# Side-chain changes in a minibinder against a DUF2634 protein

The target is a DUF2634 domain-containing protein from Actinomycetes.

Target sequence: MSTRDAREQAAYGHGLLLDDGDLVLEAGRLVEIAGVQNLRQGLELRLATPWASDLLDVRYGLDVRDTFTAALPRPMVKDVLRLSIIRSIASDPRVASVDRVLFDDDPEYLVAHPGVEAARGDVRTALVEITVSPVAPAADVADPTSDPTTGAAATVQVLADVRW

Starting binder sequence: HKLSKEEAKELLKEVAEALKEYFDDSPLLDLDVEIEENEEENTVEARFRPKRKDGSDFRIETRLRLPVN

Structure prediction before any mutation:
Amino acid sequence: MSTRDAREQAAYGHGLLLDDGDLVLEAGRLVEIAGVQNLRQGLELRLATPWASDLLDVRYGLDVRDTFTAALPRPMVKDVLRLSIIRSIASDPRVASVDRVLFDDDPEYLVAHPGVEAARGDVRTALVEITVSPVAPAADVADPTSDPTTGAAATVQVLADVRW
Amino acid sequence: HKLSKEEAKELLKEVAEALKEYFDDSPLLDLDVEIEENEEENTVEARFRPKRKDGSDFRIETRLRLPVN
């Protein structure tokens, strides 16, 4: 195990590998993951759990307004969900910042994923790609070979499937 | 159907209050909100700035814009 791998495991922990929500076995043993992959999986689970899904409910805090707004337009729903996602992800102490939240009908998402077609305005689901800057590993003293601008830790992409 | 300026402000204030309450439940997070009218574009806009309570800033800001009559 490399020195970088050891520092990432110390900073981001380790856990059990999940495949589509199920534990993975090899030769009768649970498979483990560590470091950045453990962080990514943990953040994806945070967004997928029932309590996280309640926090992503488009109508959280808006139920009293159903008769006033009937149904929120998709752009407004996306903005509310973006804030809810930021709150959920940023509550993890291993997260330093949430850099970007892209819905699958955002122009930047469509450029990055050729062949994807933007959803119609009446569609009540979306895939969301979140870019996260994790906290730097403990040994982040000056390293002249590291990147000079955005910190030592690589960003993490987290995927969520939201509905409303 | 477009909202009146007053209806749009009321809606954005209610959304802002719900989101502030949601952020205040976190011991780590805070949310700044500003609501402004734009007469030239006929919109009302709420700008949301997530923050950490320890003073760290996020790199992201979100805006809700509603067209008005």

All structures and outcomes here come from a structure prediction model, and none has been measured in an experiment.

## Trial 1: L29K

What happens when L29K puts a lysine in the binder's first strand? Predicted binding is weaker, and the change is dropped. The leucine lies against target R87 and A90, whereas the lysine variant cannot be placed with confidence. A positive charge probably makes a poor neighbour for the arginine, and a poor substitute for leucine's nonpolar surface.

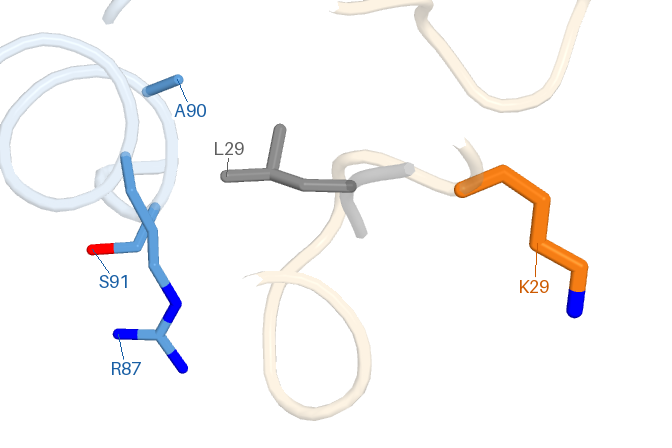
L29K is shown near target R87, A90 and S91, with the old side chain in gray, the new one in orange and target residues in blue. Here and below, any dashes link polar atoms that lie close in one sampled model; the text goes by what most predictions agree on, which may be fewer bonds.

## Trial 2: E14K

How does the design respond to E14K, a charge reversal in its first helix? Predicted affinity is far higher, making this the best design so far. The glutamate forms a salt bridge with target R65, while the lysine has no lasting partner. Elsewhere on the helix, binder L11, E21 and Y22 gain contacts with target L72, Y60 and L56, respectively. The helix may settle differently once the bridge is gone, but the lysine's own contacts do not explain the gain.

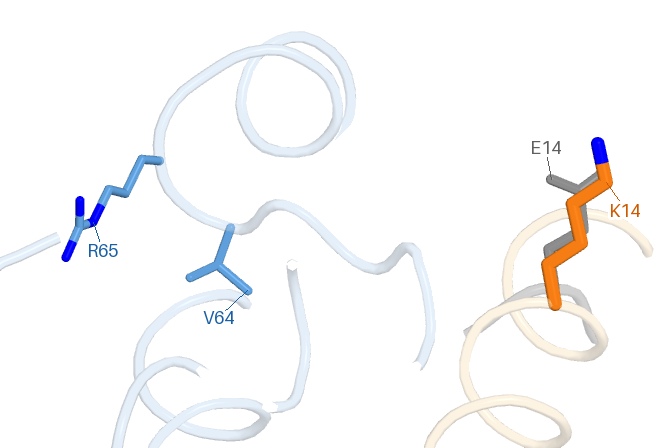
E14K is shown with target V64 and R65.

## Trial 3: E21V, I60R and L66Q

What comes of combining E21V in the helix, I60R in a loop and L66Q in the third strand? The modelled interaction gets much weaker, so none is kept. Beforehand, binder E21 touches target Y60, binder I60 meets target I86 and R100, and binder L66 rests on target M76. Afterwards, the binder's position is uncertain. Repulsion between the new arginine and target R100 could contribute, as could lost nonpolar contact, but the three effects cannot be separated.

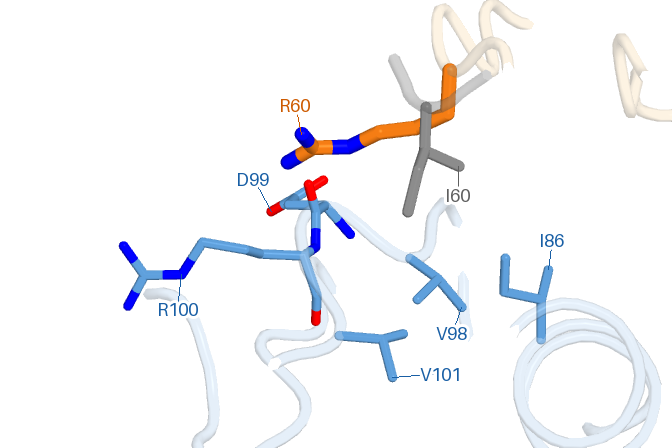
I60R is shown near target I86, V98 and R100, with the variant laid onto the earlier design's pose.

## Trial 4: L28Q, L29A and F48S

What if three hydrophobic residues are replaced, with L28Q in a loop, L29A in the first strand and F48S in the second? By the model, this variant is less likely to bind, and it is set aside. Binder residue 28 moves from target P93 to S91, the alanine only grazes target R87 and A90, and the serine still reaches target L83. The helix contacts gained with E14K disappear, although binder V15 and R52 pick up others. Reduced hydrophobic coverage is a plausible cause, with no single change clearly responsible.

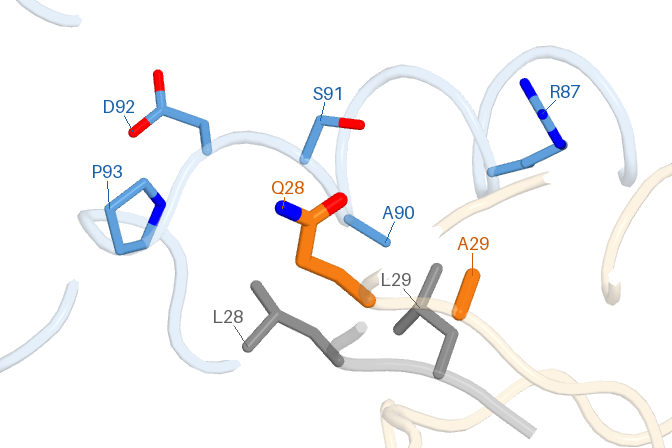
L28Q and L29A are shown with target R87, A90, S91 and P93.

## Trial 5: V15I, L29G and T62G

How does V15I in the helix fare alongside L29G and T62G in the first and third strands? Predicted binding is far weaker, and the best design so far stands. The original valine touches target L62, the leucine target R87 and A90, and the threonine target D79 and L83. The model finds no reliable arrangement for the variant. Glycine removes a side chain and tends to destabilize strands, so both the interface and the fold may suffer.

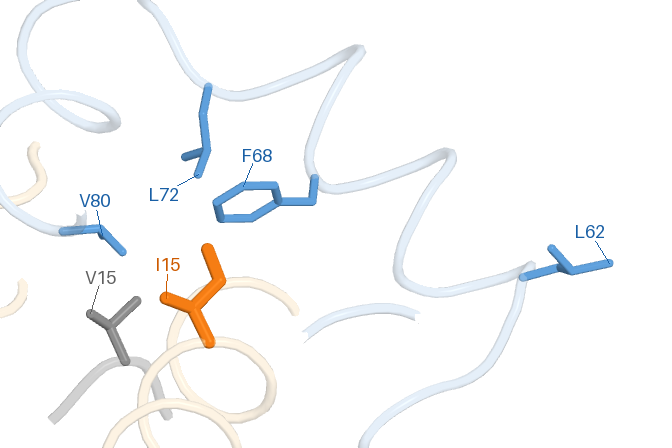
V15I is shown among target L62, F68, L72 and V80.

## Trial 6: F23M

What does F23M do by trading a ring in the helix for a flexible nonpolar chain? The predicted effect is strongly negative, and the phenylalanine stays. Its ring sits against target L83 and R87, and with methionine the binder no longer docks convincingly. This suggests that hydrophobicity alone is insufficient here, and that the ring's broad, rigid face matters.

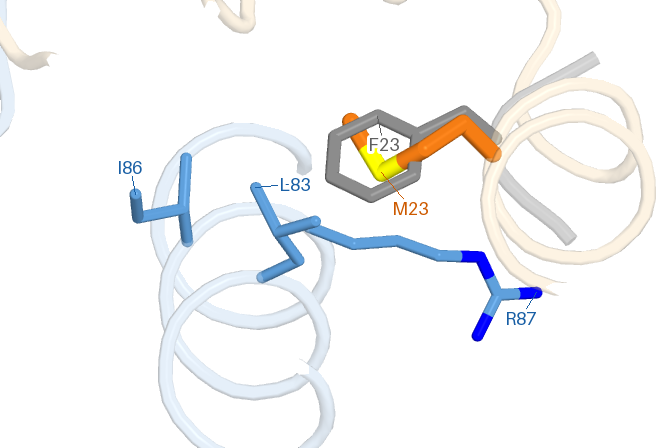
F23M is shown beside target L83, I86 and R87.

## Trial 7: I60A

What follows when I60A shortens a side chain in the loop before the third strand? The modelled interaction gets stronger, and I60A joins E14K in the best design so far. Isoleucine touches target I86 and R100, while alanine keeps only I86.

The binder also shifts, giving up the helix contacts gained with E14K. Its V15 now reaches target M76, and its E17 forms a salt bridge with target R65. The smaller side chain may leave room for a better overall fit.

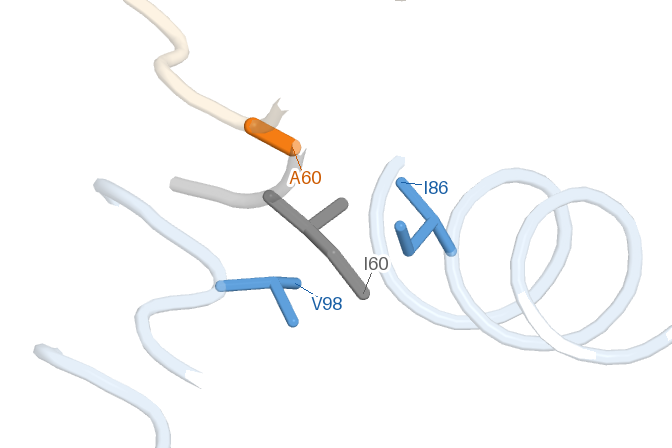
I60A is shown with target I86 and V98, with the old binder laid onto the new pose.

## Trial 8: E21S, P50I and A60W

Where do E21S in the helix, P50I in the second strand and A60W in the loop take the design? Predicted affinity is lower, so all three are discarded. The serine loses the glutamate's salt bridge to target R65, and the isoleucine meets target L83 and I86 as the proline does. Tryptophan extends beyond target I86 to V98, R100 and V101.

The binder moves, gaining contacts through its L11 and L66 but losing those of its V15 with target L62 and M76 and its E17 with target R65. A wider reach in the loop may come at the helix's expense, though the tryptophan is not tested alone.

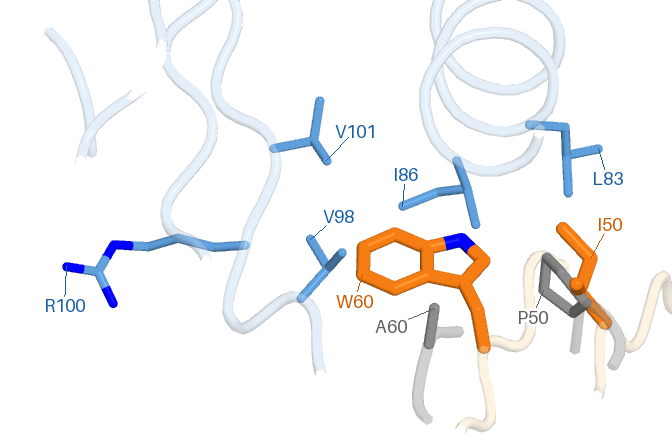
A60W and P50I are shown with target L83, I86, V98, R100 and V101.

## Trial 9: E17W

What is the effect of E17W, which places a large aromatic residue on the helix? Predicted binding is about the same, and the change is not adopted. Tryptophan still leans on target R65 but cannot form the glutamate's salt bridge, and binder D25 comes close to the similarly charged target D57. Aromatic rings can interact favorably with arginine, which may offset the lost bridge.

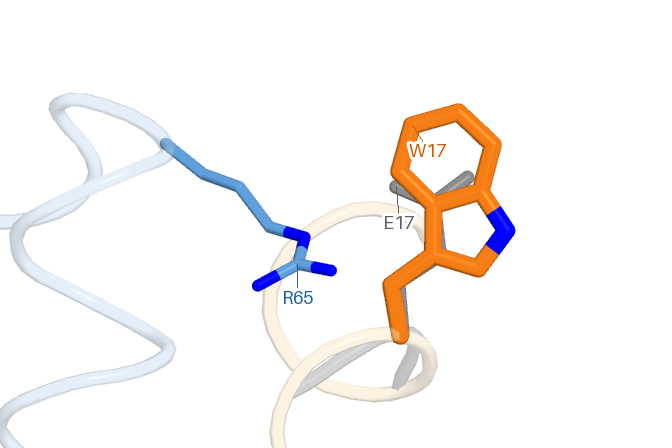
E17W is shown next to target R65.

## Trial 10: A60V

How does the loop take A60V, an addition of two methyl groups? The model makes this variant much less likely to bind, so alanine remains. Valine keeps the contact with target I86 and adds target D99, but the binder shifts. Its V15 leaves target M76, which its L66 now touches, and its E17 loses the bridge to target R65.

Both valine and isoleucine do less well than alanine here, and both branch right next to the backbone. That shape may be harder to accommodate than size alone would suggest.

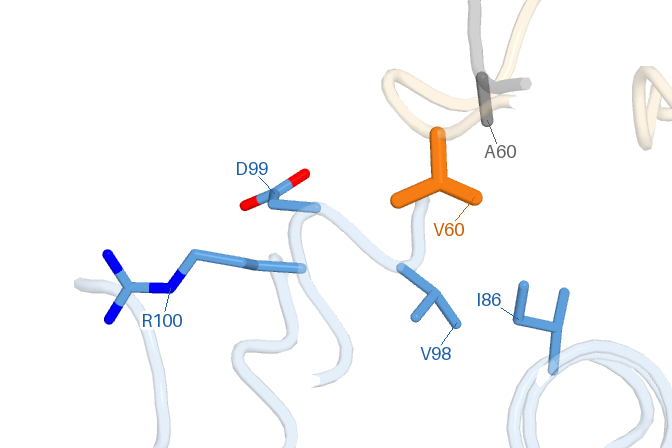
A60V is shown near target I86, V98, D99 and R100, with the old binder laid onto the new pose.

## Trial 11: D25E, R63T and L64M

What results from D25E in the helix together with R63T and L64M in the third strand? Predicted binding is stronger, and all three are carried forward. Where the aspartate hardly reaches target R87, the longer glutamate forms a salt bridge, despite lying near the negative target D57. Methionine retains the leucine's contact with target D79 and adds target M76, which binder V15 releases. Binder residue 63 only brushes target D79 in either form. Longer reach at positions 25 and 64 could explain the gain, but the credit belongs to the group.

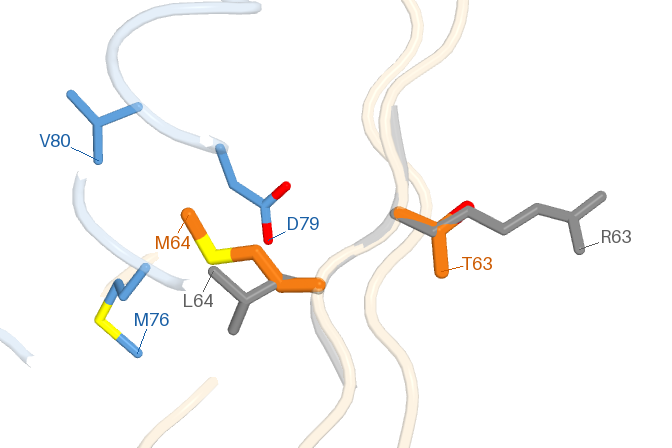
L64M and R63T are shown with target M76, D79 and V80.

## Trial 12: D57K, R59K and T62A

What about D57K and R59K in the binder's loop, plus T62A in its third strand? The predicted effect is negative, leaving the best design so far unchanged. Binder residue 57 loses a faint contact with target A96. Binder R59 makes backbone-to-backbone hydrogen bonds with target A96 and V98, of which the lysine keeps only the latter. The alanine holds target D79 and L83 but loses R82.

New hydrogen bonds form nearby, yet binder V15 and A18 both part from target L62. The cost may therefore be spread across the interface.

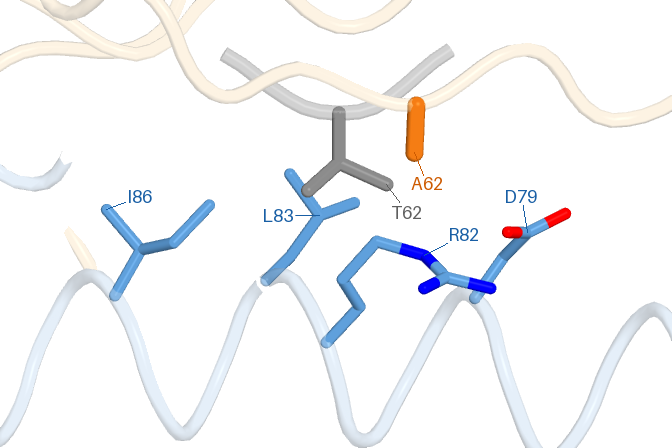
T62A is shown with target D79, R82, L83 and I86.

## Trial 13: R52Q

What happens when R52Q puts a shorter, neutral residue in the second strand? Predicted affinity is much lower, and the arginine is retained. It donates hydrogen bonds to the backbone of target A90, D92 and V95, where a helix runs into a loop. Glutamine bonds to the backbone of target A96 instead. Binder R59 and A60 gain contacts, while binder Y22, L28 and F58 lose some. Arginine's length and multiple donors probably anchor this region in a way glutamine cannot.

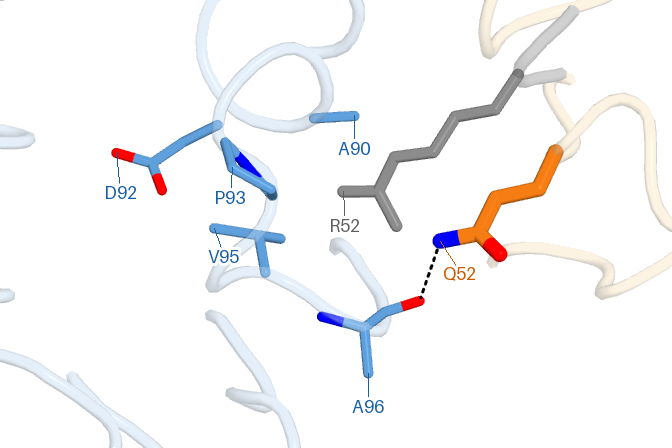
R52Q is shown with target A90, D92, V95 and A96.

## Trial 14: E25R

How does reversing a helix charge with E25R play out? The modelled interaction is essentially unchanged, and the glutamate stays. Glutamate pairs with target R87 while sitting near the like charge of target D57, whereas arginine pairs with that aspartate. Since the target offers both charges here, either side chain appears able to find a partner.

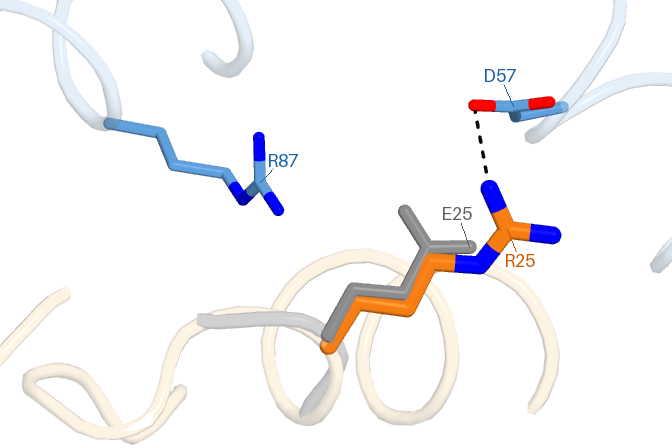
E25R is shown with target D57 and R87.

## Trial 15: L11D, A18Q and F48Q

What do three polar replacements bring, with L11D and A18Q in the helix and F48Q in the second strand? Predicted binding is weaker, and the set is dropped. The leucine nestles against target T67 and F68, while aspartate merely skims T67. Binder residue 18 keeps target L62 but loses G61. Binder residue 48 still meets target L83, although binder P50 loses that contact and binder T62 leaves target D79. Polar groups probably suit these largely nonpolar patches poorly, but their individual costs are unknown.

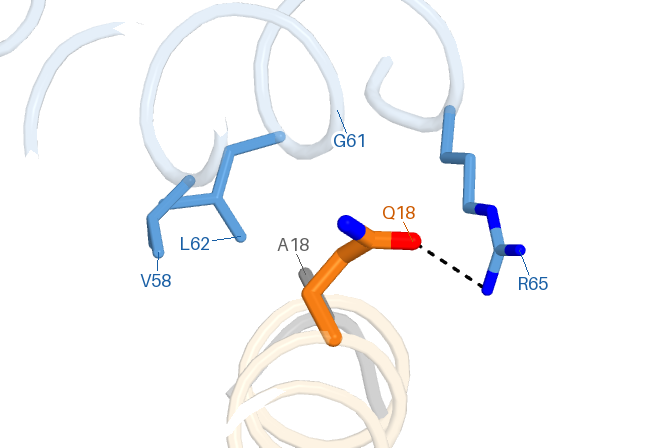
A18Q is shown near target V58, G61, L62 and R65.

## Trial 16: F48V

What does F48V do on its own in the second strand? Predicted affinity stays about level, so phenylalanine is kept. Both side chains touch target L83, and binder T62 loses its contact with target R82 at little apparent cost. The ring seems dispensable here. Whether the position must be nonpolar remains open, because serine and glutamine appear only alongside other changes.

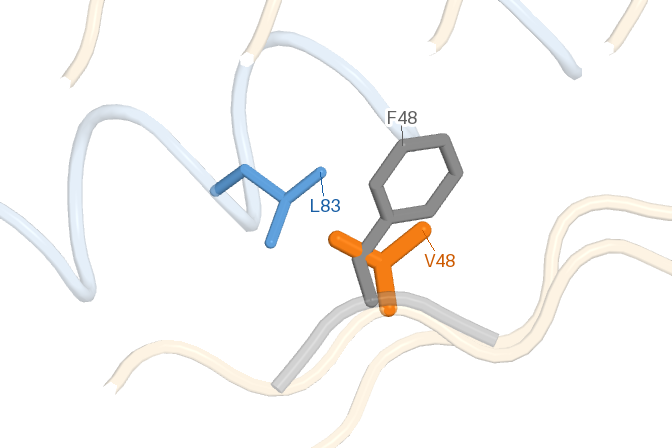
F48V is shown beside target L83.

## The resulting design and what the target favors

The best design overall comes from trial 11 and carries E14K, D25E, I60A, R63T and L64M. Its predicted binding is far stronger than that of the starting binder, and its interface is modelled with confidence.

Final binder sequence: HKLSKEEAKELLKKVAEALKEYFDESPLLDLDVEIEENEEENTVEARFRPKRKDGSDFRAETTMRLPVN

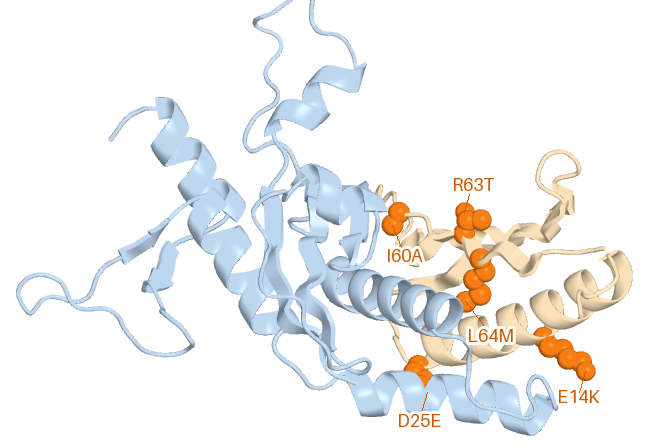
The whole final complex is shown with the target in pale blue, the binder in pale orange and side chains that differ from the start as orange spheres.

The predictions favor a binder that covers target L83, I86, R87 and A90 with nonpolar side chains and hydrogen-bonds to the backbone at and beyond that helix's end. The clearest preferences in the binder are an aromatic ring at 23, a hydrophobic residue such as leucine at 29 and arginine at 52. Alanine is favored at 60, and lysine over glutamate at 14, even though that sacrifices a salt bridge.

Binder L11, V15, A18, Y22, F58, R59, T62 and M64 extend the modelled interface, although none is changed alone. There is more freedom at binder position 17 (glutamate or tryptophan), 25 (glutamate or arginine) and 48 (phenylalanine or valine).

The predictions argue against methionine at 23, lysine at 29, glutamine at 52 and valine or isoleucine at 60. With less certainty, they also disfavor glycines in the binder's strands and polar replacements for several of its nonpolar contacts at once.